Reading a nanobody interface on a Vagococcus DUF2969 domain

The target is a DUF2969 domain-containing protein from Vagococcus, possibly one domain of a longer chain. The binder is a nanobody, a single antibody domain of 119 residues. Residues are numbered sequentially along each chain, not by an antibody scheme.

Target sequence: MKKNKSVEVELNEVTVQRNGEMVTIYQLTSGKTVIGEITELSENKFQVSSGTSFNLFTKSIDSGCEELLRYWNLTN

Starting nanobody: QVQLQESGGGLVQAGGSLRLSCAASGSSISNYIVGWYRQAPGKLRELVAAIRSDGSTEYADSVKGRFTISRDNAKNTVYLQMNSLKAEDTAVYYCNAQRFVGNIWYNYWGQGTQVTVSS

A model of the two together, with the target as the first chain:
């Protein structure tokens, strides 16, 4: 049985070092649950990931969040 | 608040057709991504088809060429035309409408409609 709701999600910006370069990552969460993350590769290229199996590219943070939430509907 | 009601399921012979409807009430779903998902007993839920607000569509490989998703915003309704039905299409079909805006995830499901394809 699926629950119908509106849920506030948070997008937390974190800067990490990868391959000697500082990279901005946006972590999408609902409460304490991490839905996935979006890594800024360039101004209009973002890598969207959840775990090891879900990975794609989008042109904006907003579309990245959308893809993560669609994936979430399959598994939750 | 959005409420979704699926209809159009039933028993149909293989090779036949059904049209599922997902009627929304409470608020317009014109800006939502609307998808049809299905789940058969003992199997994982799968996305069957989705339509975005700009009209772009997506289909599972198993249904491409046989199923068509469409949206009628004036009736606040999304349809799934299912042609050339096969036994493996037997499942409960669920409508989902979702939208992410202003850090709020709106996610609504219908109760499901049974589709049973007999040989």
């Amino acid at each position: 049985m699926k629950k119908n709701k509106s849920v506030e999600v948070e997008l937390n910006e974190v800067t990490v070092q990868r391959n000697g370069e500082m990279v901005t990552i946006y972590q999408l969460t609902s409460g304490k649950t991490v839905i996935g993350e979006i890594t800024e590769l360039s101004e209009n290229k973002f890598q969207v990931s959840s775990g090891t199996s879900f990975n794609l590219f989008t042109k904006s943070i907003d579309s990245g969040c959308e893809e993560l939430l669609r994936y979430w509907n399959l598994t939750n | 608040q959005v409420q979704l009601q699926e209809s159009g399921g039933g028993l149909v012979q293989a090779g036949g057709s059904l049209r599922l409807s997902c009627a929304a009430s409470g608020s317009s779903i014109s800006n939502y991504i609307v998808g049809w998902y299905r789940q058969a007993p003992g199997k994982l839920r799968e996305l069957v088809a989705a339509i975005r607000s700009d009209g772009s569509t997506e289909y599972a490989d198993s249904v491409k060429g046989r199923f068509t998703i469409s949206r009628d915003n004036a009736k606040n309704t999304v349809y799934l035309q299912m042609n050339s039905l096969k036994a493996e299409d037997t499942a409960v079909y669920y409508c989902n409408a979702q939208r992410f805006v202003g850090n709020i995830w709106y996610n609504y499901w219908g109760q499901g409609t049974q589709v049973t394809v007999s040989s």

The site pairs two surfaces of the target. One is a strand, Lys5 to Glu8, with flanking loop residues Met1, Lys2, Asn4 and Val9. The other is a helical stretch from Cys65 to Thr75, which offers acidic Glu66 and Glu67, basic Arg70, and nonpolar Leu69 and Trp72. In the starting model, the binder's third loop (CDR3) runs along the strand, with backbone hydrogen bonds from Asn103, Trp105 and Asn107 to the target's Val9, Val7 and Lys5. The second loop (CDR2) faces the helix, where the binder's Arg52 forms salt bridges with Glu66 and Glu67.

All the structures here are computed, and each outcome comes from comparing the interface scores a prediction model gives; nothing was measured. Each mutant is compared with the baseline, the best design so far.

What happens when the first mutant combines R52G in CDR2 with N96L and Y106L in CDR3?

Prediction: the modelled interface deteriorates sharply, so the starting design remains the baseline. There, Arg52 bridges the target's Glu66 and Glu67, Asn96 hydrogen-bonds to Asn73, and Tyr106 rests on Ser6. The mutant's placement is too uncertain for its new contacts to be read. Glycine has no charge to offer the two glutamates, which may contribute, but the three effects cannot be separated.

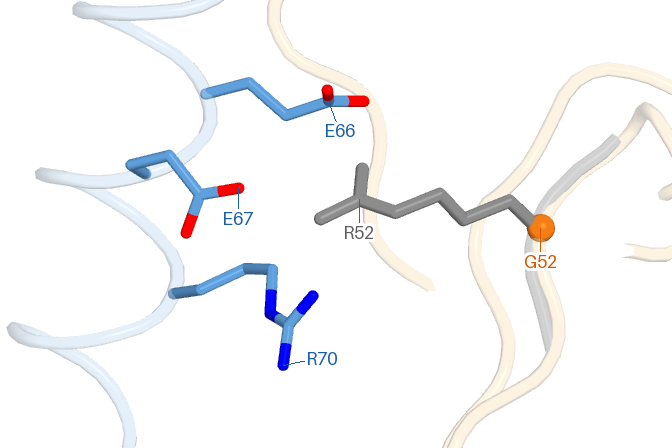
R52G beside the target's Glu66, Glu67 and Arg70, with the old side chain in gray, the new one in orange and the target's residues in blue. Throughout, dashed lines are the polar contacts of just the one model drawn; the description keeps to bonds found in a majority of the models.

Does more bulk in CDR2 and less in CDR3 help, with A50L and F100L together?

Prediction: the modelled interface is essentially unchanged, and the baseline stays. Leu50 now lies against the target's Arg70, which Ala50 hardly reached. Leu100 keeps Leu69 but gives up the contacts Phe100 had with Val9 and Cys65, while the binder's Arg52 loses its bridge to Glu67. Nonpolar contact gained in one place may offset what is lost in another.

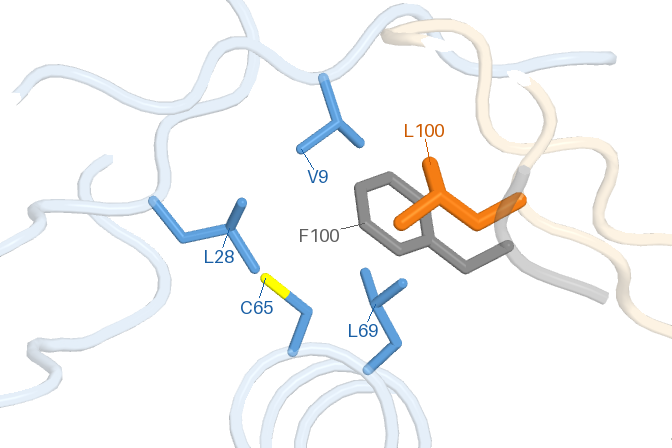
F100L near the target's Val9, Leu28, Cys65 and Leu69.

What if position 50 takes an aromatic ring instead, with A50F alone?

Prediction: this substitution is computed to be favorable, and the mutant becomes the new baseline. Phe50 covers the target's Arg70, and the binder's Tyr37 picks up hydrogen bonds to Asn73 and to the backbone of Arg70. There are costs: Arg52 keeps Glu67 but loses Glu66, and Asn96 loses Asn73. The likely benefit is the large nonpolar surface that phenylalanine brings to a spot alanine left nearly empty.

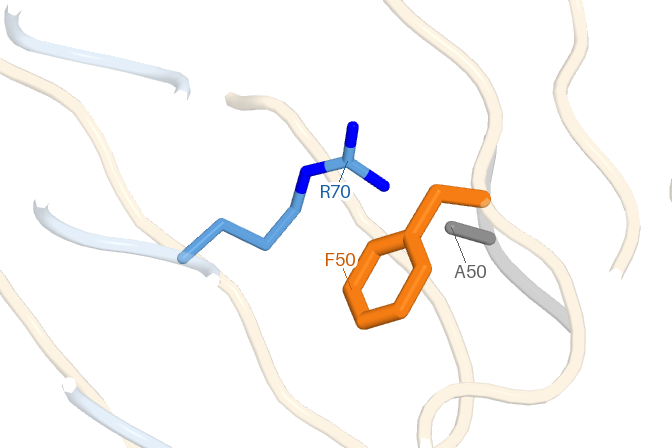
A50F beside the target's Arg70.

Can the first loop (CDR1) swap a greasy side chain for a polar one, with I33N?

Prediction: the modelled interface holds level, so the baseline is kept. Ile33 sits against the target's Glu66, and Asn33 hardly reaches it. Neighbors adjust: the binder's Phe50 now touches Glu66, and Arg52 trades its bridge to Glu67 for one to Glu66. Tyr37 loses its hydrogen bond to the backbone of Arg70. These shifts may balance out, which would suggest that position 33 carries little of the modelled binding.

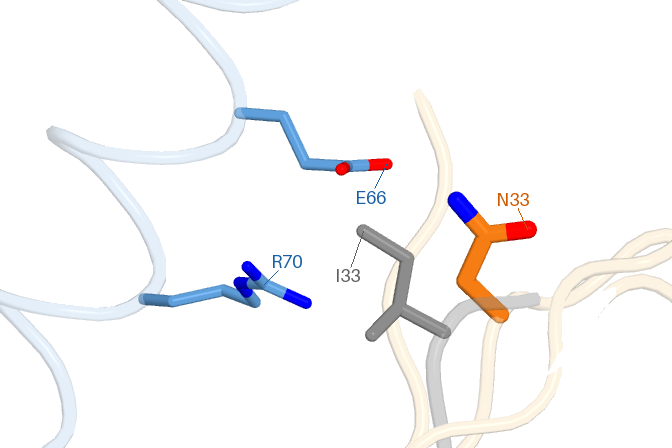
I33N near the target's Glu66 and Arg70.

How does the site respond to R52H in CDR2 combined with W105Q in CDR3?

Prediction: the pair is computed to be strongly unfavorable, and the baseline stands. Before the change, Arg52 bridges the target's Glu67, while Trp105 pairs with the backbone of Val7 and covers Leu69, Trp72 and Asn73. No reliable arrangement emerges for the mutant, so its contacts stay unknown. Glutamine is polar and lacks a ring, a plausible poor match for Leu69 and Trp72, though the histidine may also matter.

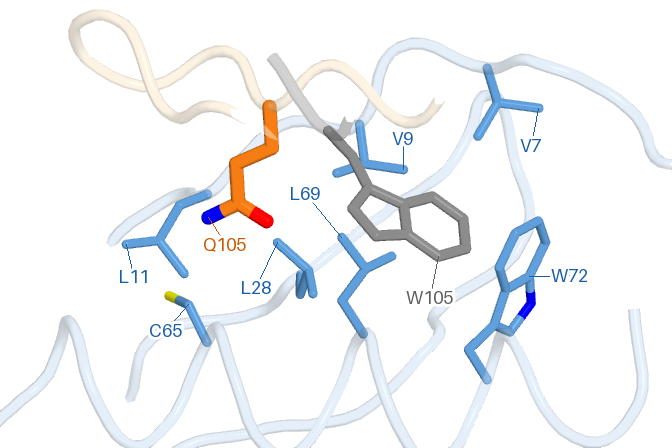
W105Q among the target's Val7, Val9, Leu11, Leu28, Cys65, Leu69 and Trp72.

What if two side chains are trimmed back, with R52G and I104A?

Prediction: the modelled interface deteriorates, and the baseline is unchanged. Gly52 has no lasting contact with the target, so the bridge from Arg52 to Glu67 is gone. Ala104 loses the contact Ile104 made with Glu8 and only grazes Val7 and Val9. The binder's Trp105 gains contact with Val7, evidently not enough to compensate. Lost charge pairing is a reasonable suspect, but the smaller residue at 104 could share the blame.

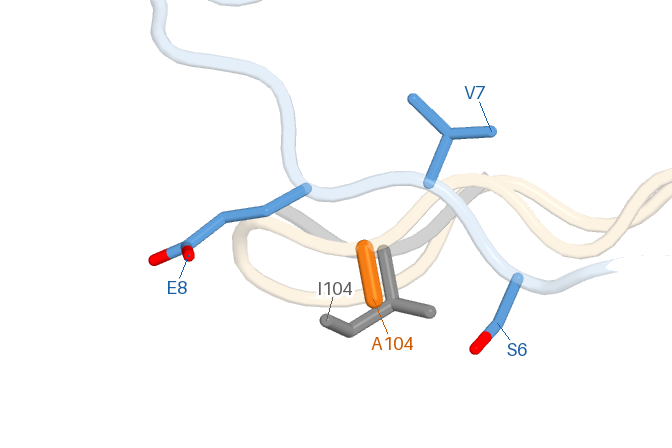
I104A beside the target's Ser6, Val7 and Glu8.

Do three conservative changes suit the site, with F50L, I104L and Y108F?

Prediction: the modelled interface deteriorates, so the baseline carries on. Leu50 hardly touches the target's Arg70, where Phe50 lay firmly against it. Leu104 leaves Glu8 for slight contact with Val9 and Glu10, and Phe108 moves from Asn4 to Ser6. The binder's Arg52 switches its bridge from Glu67 to Glu66, and its Glu58 now sits near the like-charged Glu66. The smaller, non-aromatic side chain at 50 may be part of the problem.

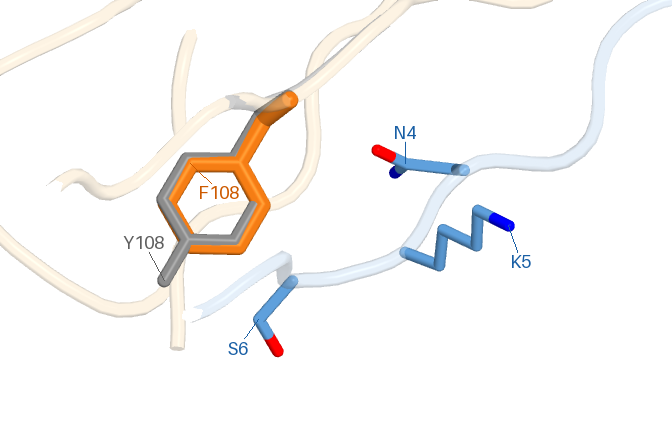
Y108F near the target's Asn4, Lys5 and Ser6.

What do smaller, stiffer and charged replacements do, with F50S, I104P and Y106D?

Prediction: the trio is computed to be strongly unfavorable, and the baseline remains. Ser50 barely meets the target's Arg70, and Pro104 contacts Ser6 instead of Glu8. Asp106 does form a hydrogen bond with Ser6, and elsewhere the binder's Asn96 regains one with Asn73, but Tyr37 loses both of its own. Serine is small and polar, so it cannot replace the nonpolar cover of Phe50; the other two changes may weigh as much.

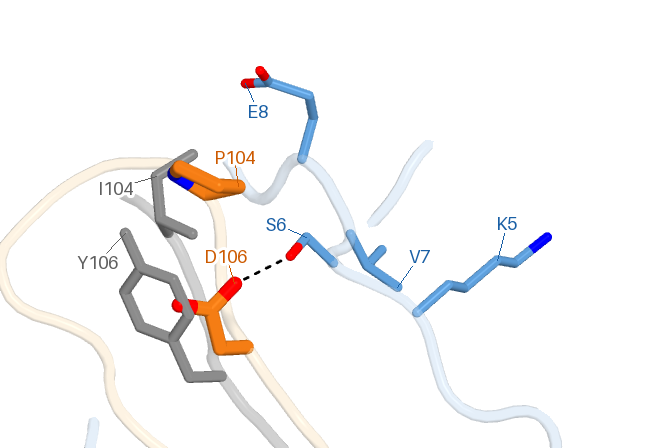
I104P and Y106D near the target's Lys5, Ser6, Val7 and Glu8.

What if a charge is removed and two CDR3 side chains are recast, with E58Q, Q98F and W105F?

Prediction: the modelled interface improves, and this mutant is the new baseline. Phe98 reaches the target's Glu66, Leu69 and Arg70, where Gln98 touched only Arg70. Phe105 keeps the backbone pairing with Val7 and the contacts with Leu69 and Trp72, giving up Asn73. Gln58 loses the salt bridge Glu58 had with Arg70, but also its closeness to like-charged Glu67. The added aromatic surface at 98 may help, although no mutant tests it alone.

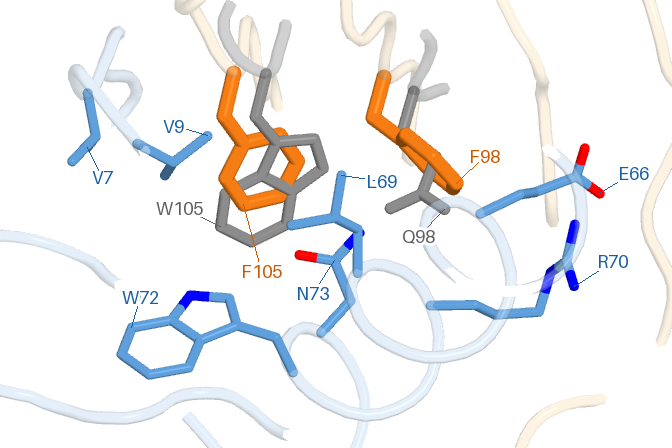
W105F and Q98F among the target's Val7, Val9, Glu66, Leu69, Arg70, Trp72 and Asn73.

Can CDR3 become slimmer, with F100L and Y106S?

Prediction: the pair is computed to be favorable, giving a new baseline. Leu100 keeps the target's Cys65 and Leu69 but drops Val9 and Leu28. Ser106 replaces Tyr106's contact with Ser6 by a hydrogen bond, and the binder's Tyr108 gains one to the same residue. A small polar side chain may suit Ser6 better than a bulky ring. F100L came without a gain when paired with A50L, so its share here is unclear.

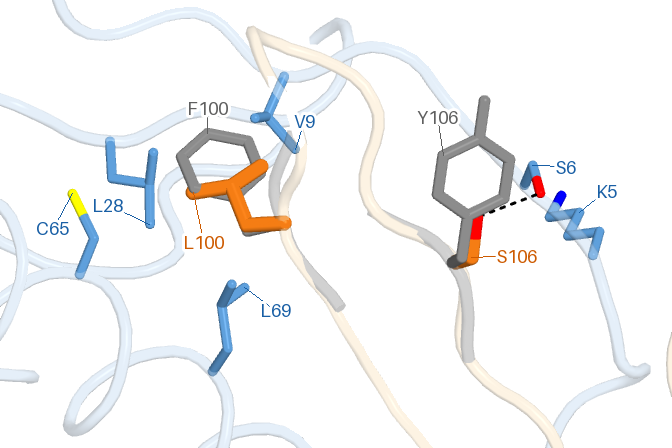
F100L and Y106S near the target's Lys5, Ser6, Val9, Leu28, Cys65 and Leu69.

What if charge leaves CDR2 and enters CDR3, with R52Q and N107R?

Prediction: the modelled interface deteriorates sharply, and the baseline holds. Gln52 barely meets the target's Glu66, which Arg52 both touches and bridges. Arg107 keeps the backbone pairing with Lys5 and the hydrogen bond to Asn73, and adds one to the backbone of Asn76. Since position 107 loses none of its listed contacts, the missing charge at 52 is the likelier cause, but the two are not separated.

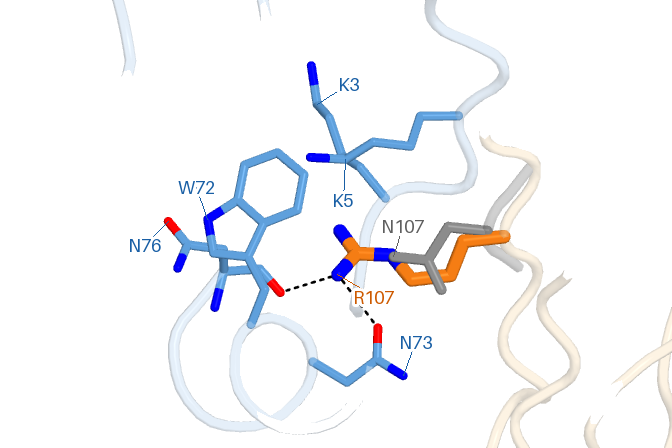
N107R near the target's Lys3, Lys5, Trp72, Asn73 and Asn76.

Will other nonpolar side chains serve as well, with F50L, F98M and I104V?

Prediction: the combination is computed to be strongly unfavorable, so the baseline stays. Leu50 still lies on the target's Arg70. Met98 keeps Leu69 and Arg70 but loses Glu66, and Val104 trades Glu8 for faint contact with Ser6 and Val7. These losses look modest beside the size of the drop, and the contacts do not fully explain it.

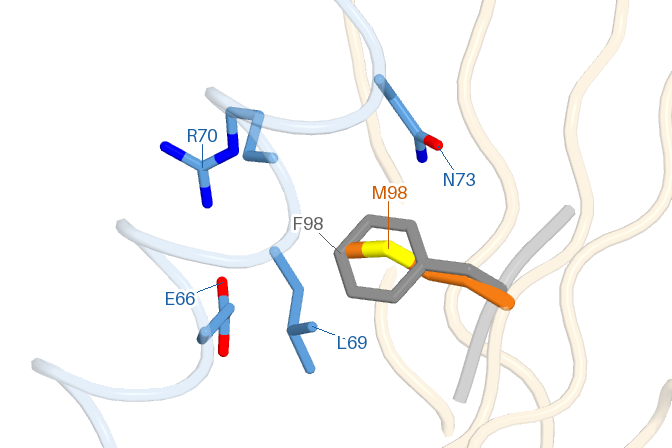
F98M beside the target's Glu66, Leu69, Arg70 and Asn73.

How does the site take R52N, F98Y and S106G together?

Prediction: the modelled interface deteriorates sharply, leaving the baseline in place. The binder also shifts on the target. Asn52 makes no steady contact, Tyr98 keeps Glu66 and Leu69 and hydrogen-bonds to Arg70, and Gly106 loses the hydrogen bond to Ser6. The backbone pairing between the binder's Asn103 and Val9 disappears as well. Neutral asparagine cannot replace arginine's salt bridge with Glu66, one plausible factor among three.

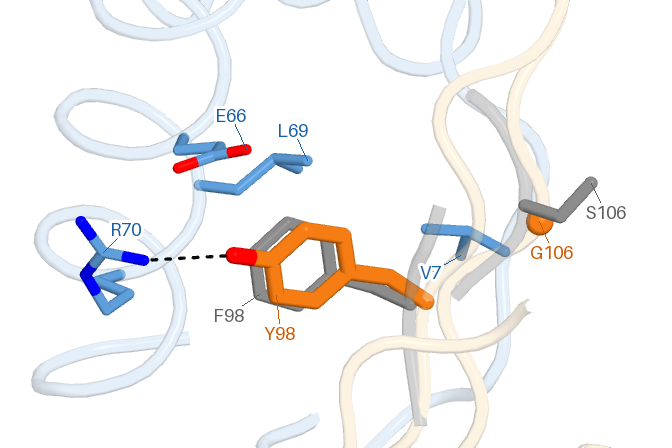
F98Y and S106G near the target's Val7, Glu66, Leu69 and Arg70.

Would a ring at the end of CDR3 help, with N107Y alone?

Prediction: this substitution is computed to be unfavorable, and the baseline is retained. Tyr107 keeps the backbone pairing with the target's Lys5 and spreads over Asn4, Lys5 and Asn73, but the hydrogen bond Asn107 made to Asn73 is lost. So are the binder's bonds from Arg45 to the backbone of Asn76 and from Tyr108 to Ser6. Swapping a compact polar side chain for a bulky ring probably disturbs this polar corner.

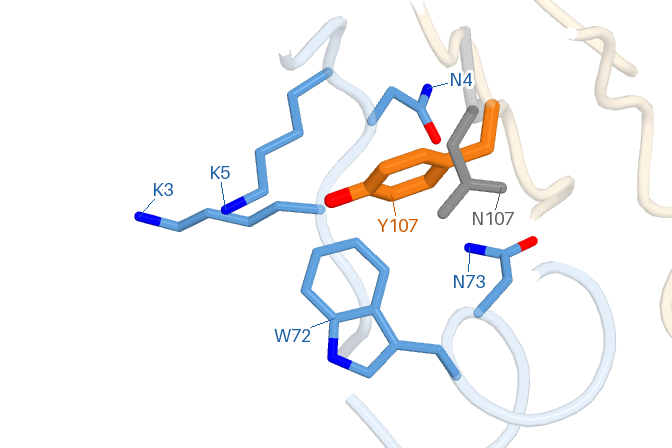
N107Y among the target's Lys3, Asn4, Lys5, Trp72 and Asn73.

What if the ring moves from 105 to 103, with N103F and F105V?

Prediction: the modelled interface deteriorates sharply, and the baseline survives. Phe103 only brushes the target's Val9 and Glu10, losing the backbone pairing Asn103 had with Val9. Val105 loses its own pairing with Val7 and no longer reaches Trp72, though it keeps Val9 and Leu69. Valine is smaller and has no ring to set against Trp72, which may be part of the cause.

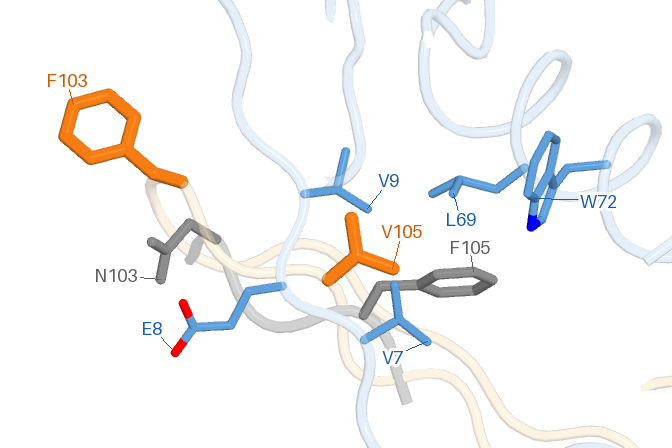
F105V and N103F near the target's Val7, Glu8, Val9, Leu69 and Trp72.

And with residue 105 left alone, what do N103F and I104F do?

Prediction: the pair is computed to be unfavorable, and the baseline stays as it was. Phe103 keeps the backbone pairing with the target's Val9 and also lies against it, while Phe104 still contacts Glu8. The binder's Arg45 and Gln111 even gain contact with Lys2 and Met1. Nothing in these contacts accounts for the decline.

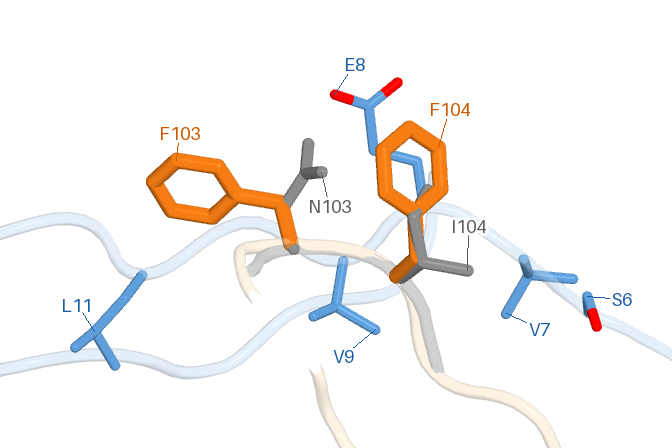
N103F and I104F near the target's Ser6, Val7, Glu8, Val9 and Leu11.

The best design overall is therefore the mutant that added F100L and Y106S. It differs from the start by A50F, E58Q, Q98F, F100L, W105F and Y106S, and its modelled interface is far better than the starting one.

Final nanobody: QVQLQESGGGLVQAGGSLRLSCAASGSSISNYIVGWYRQAPGKLRELVAFIRSDGSTQYADSVKGRFTISRDNAKNTVYLQMNSLKAEDTAVYYCNAFRLVGNIFSNYWGQGTQVTVSS

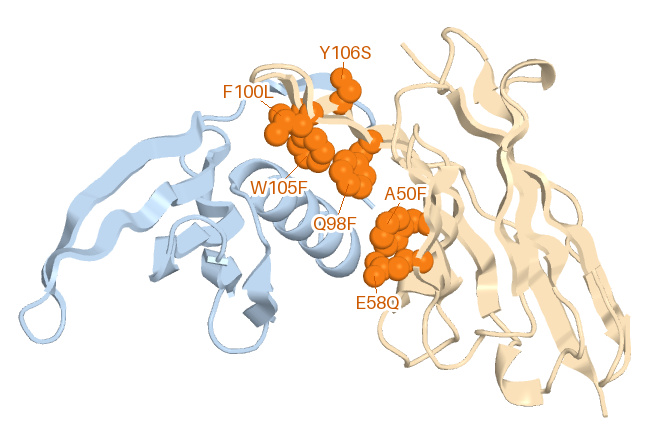
The whole final complex, with the target in pale blue, the binder in pale orange and the side chains that differ from the start as orange spheres.

What does this target want from a binder? Toward the helix, the predictions favor a positive charge at binder position 52 to meet Glu66 or Glu67: glycine, histidine, glutamine and asparagine all appear only in mutants that lose ground, though always with other substitutions. Position 50 favors phenylalanine against Arg70. Its gain over alanine is isolated, while leucine and serine never appear in a mutant that improves. Phenylalanine also looks well placed at 98, and an aromatic at 105, over Leu69 and its neighbors, but the evidence comes from combinations.

Along the strand, the predictions favor keeping the backbone pairing of 103, 105 and 107 with Val9, Val7 and Lys5. Asparagine is preferred to tyrosine at 107, a result seen in isolation. Phenylalanine at 103, and all five replacements tried for isoleucine at 104, occur only in losing combinations. A small polar serine at 106 is promising opposite Ser6, and leucine is acceptable at 100. Position 33 tolerates a polar side chain.

The things to avoid, as far as the models show, are giving up the charge at 52, shrinking the ring at 50, and crowding the polar corner around Asn73. Contact counting alone is a poor guide, since some mutants kept or gained contacts and still fell behind.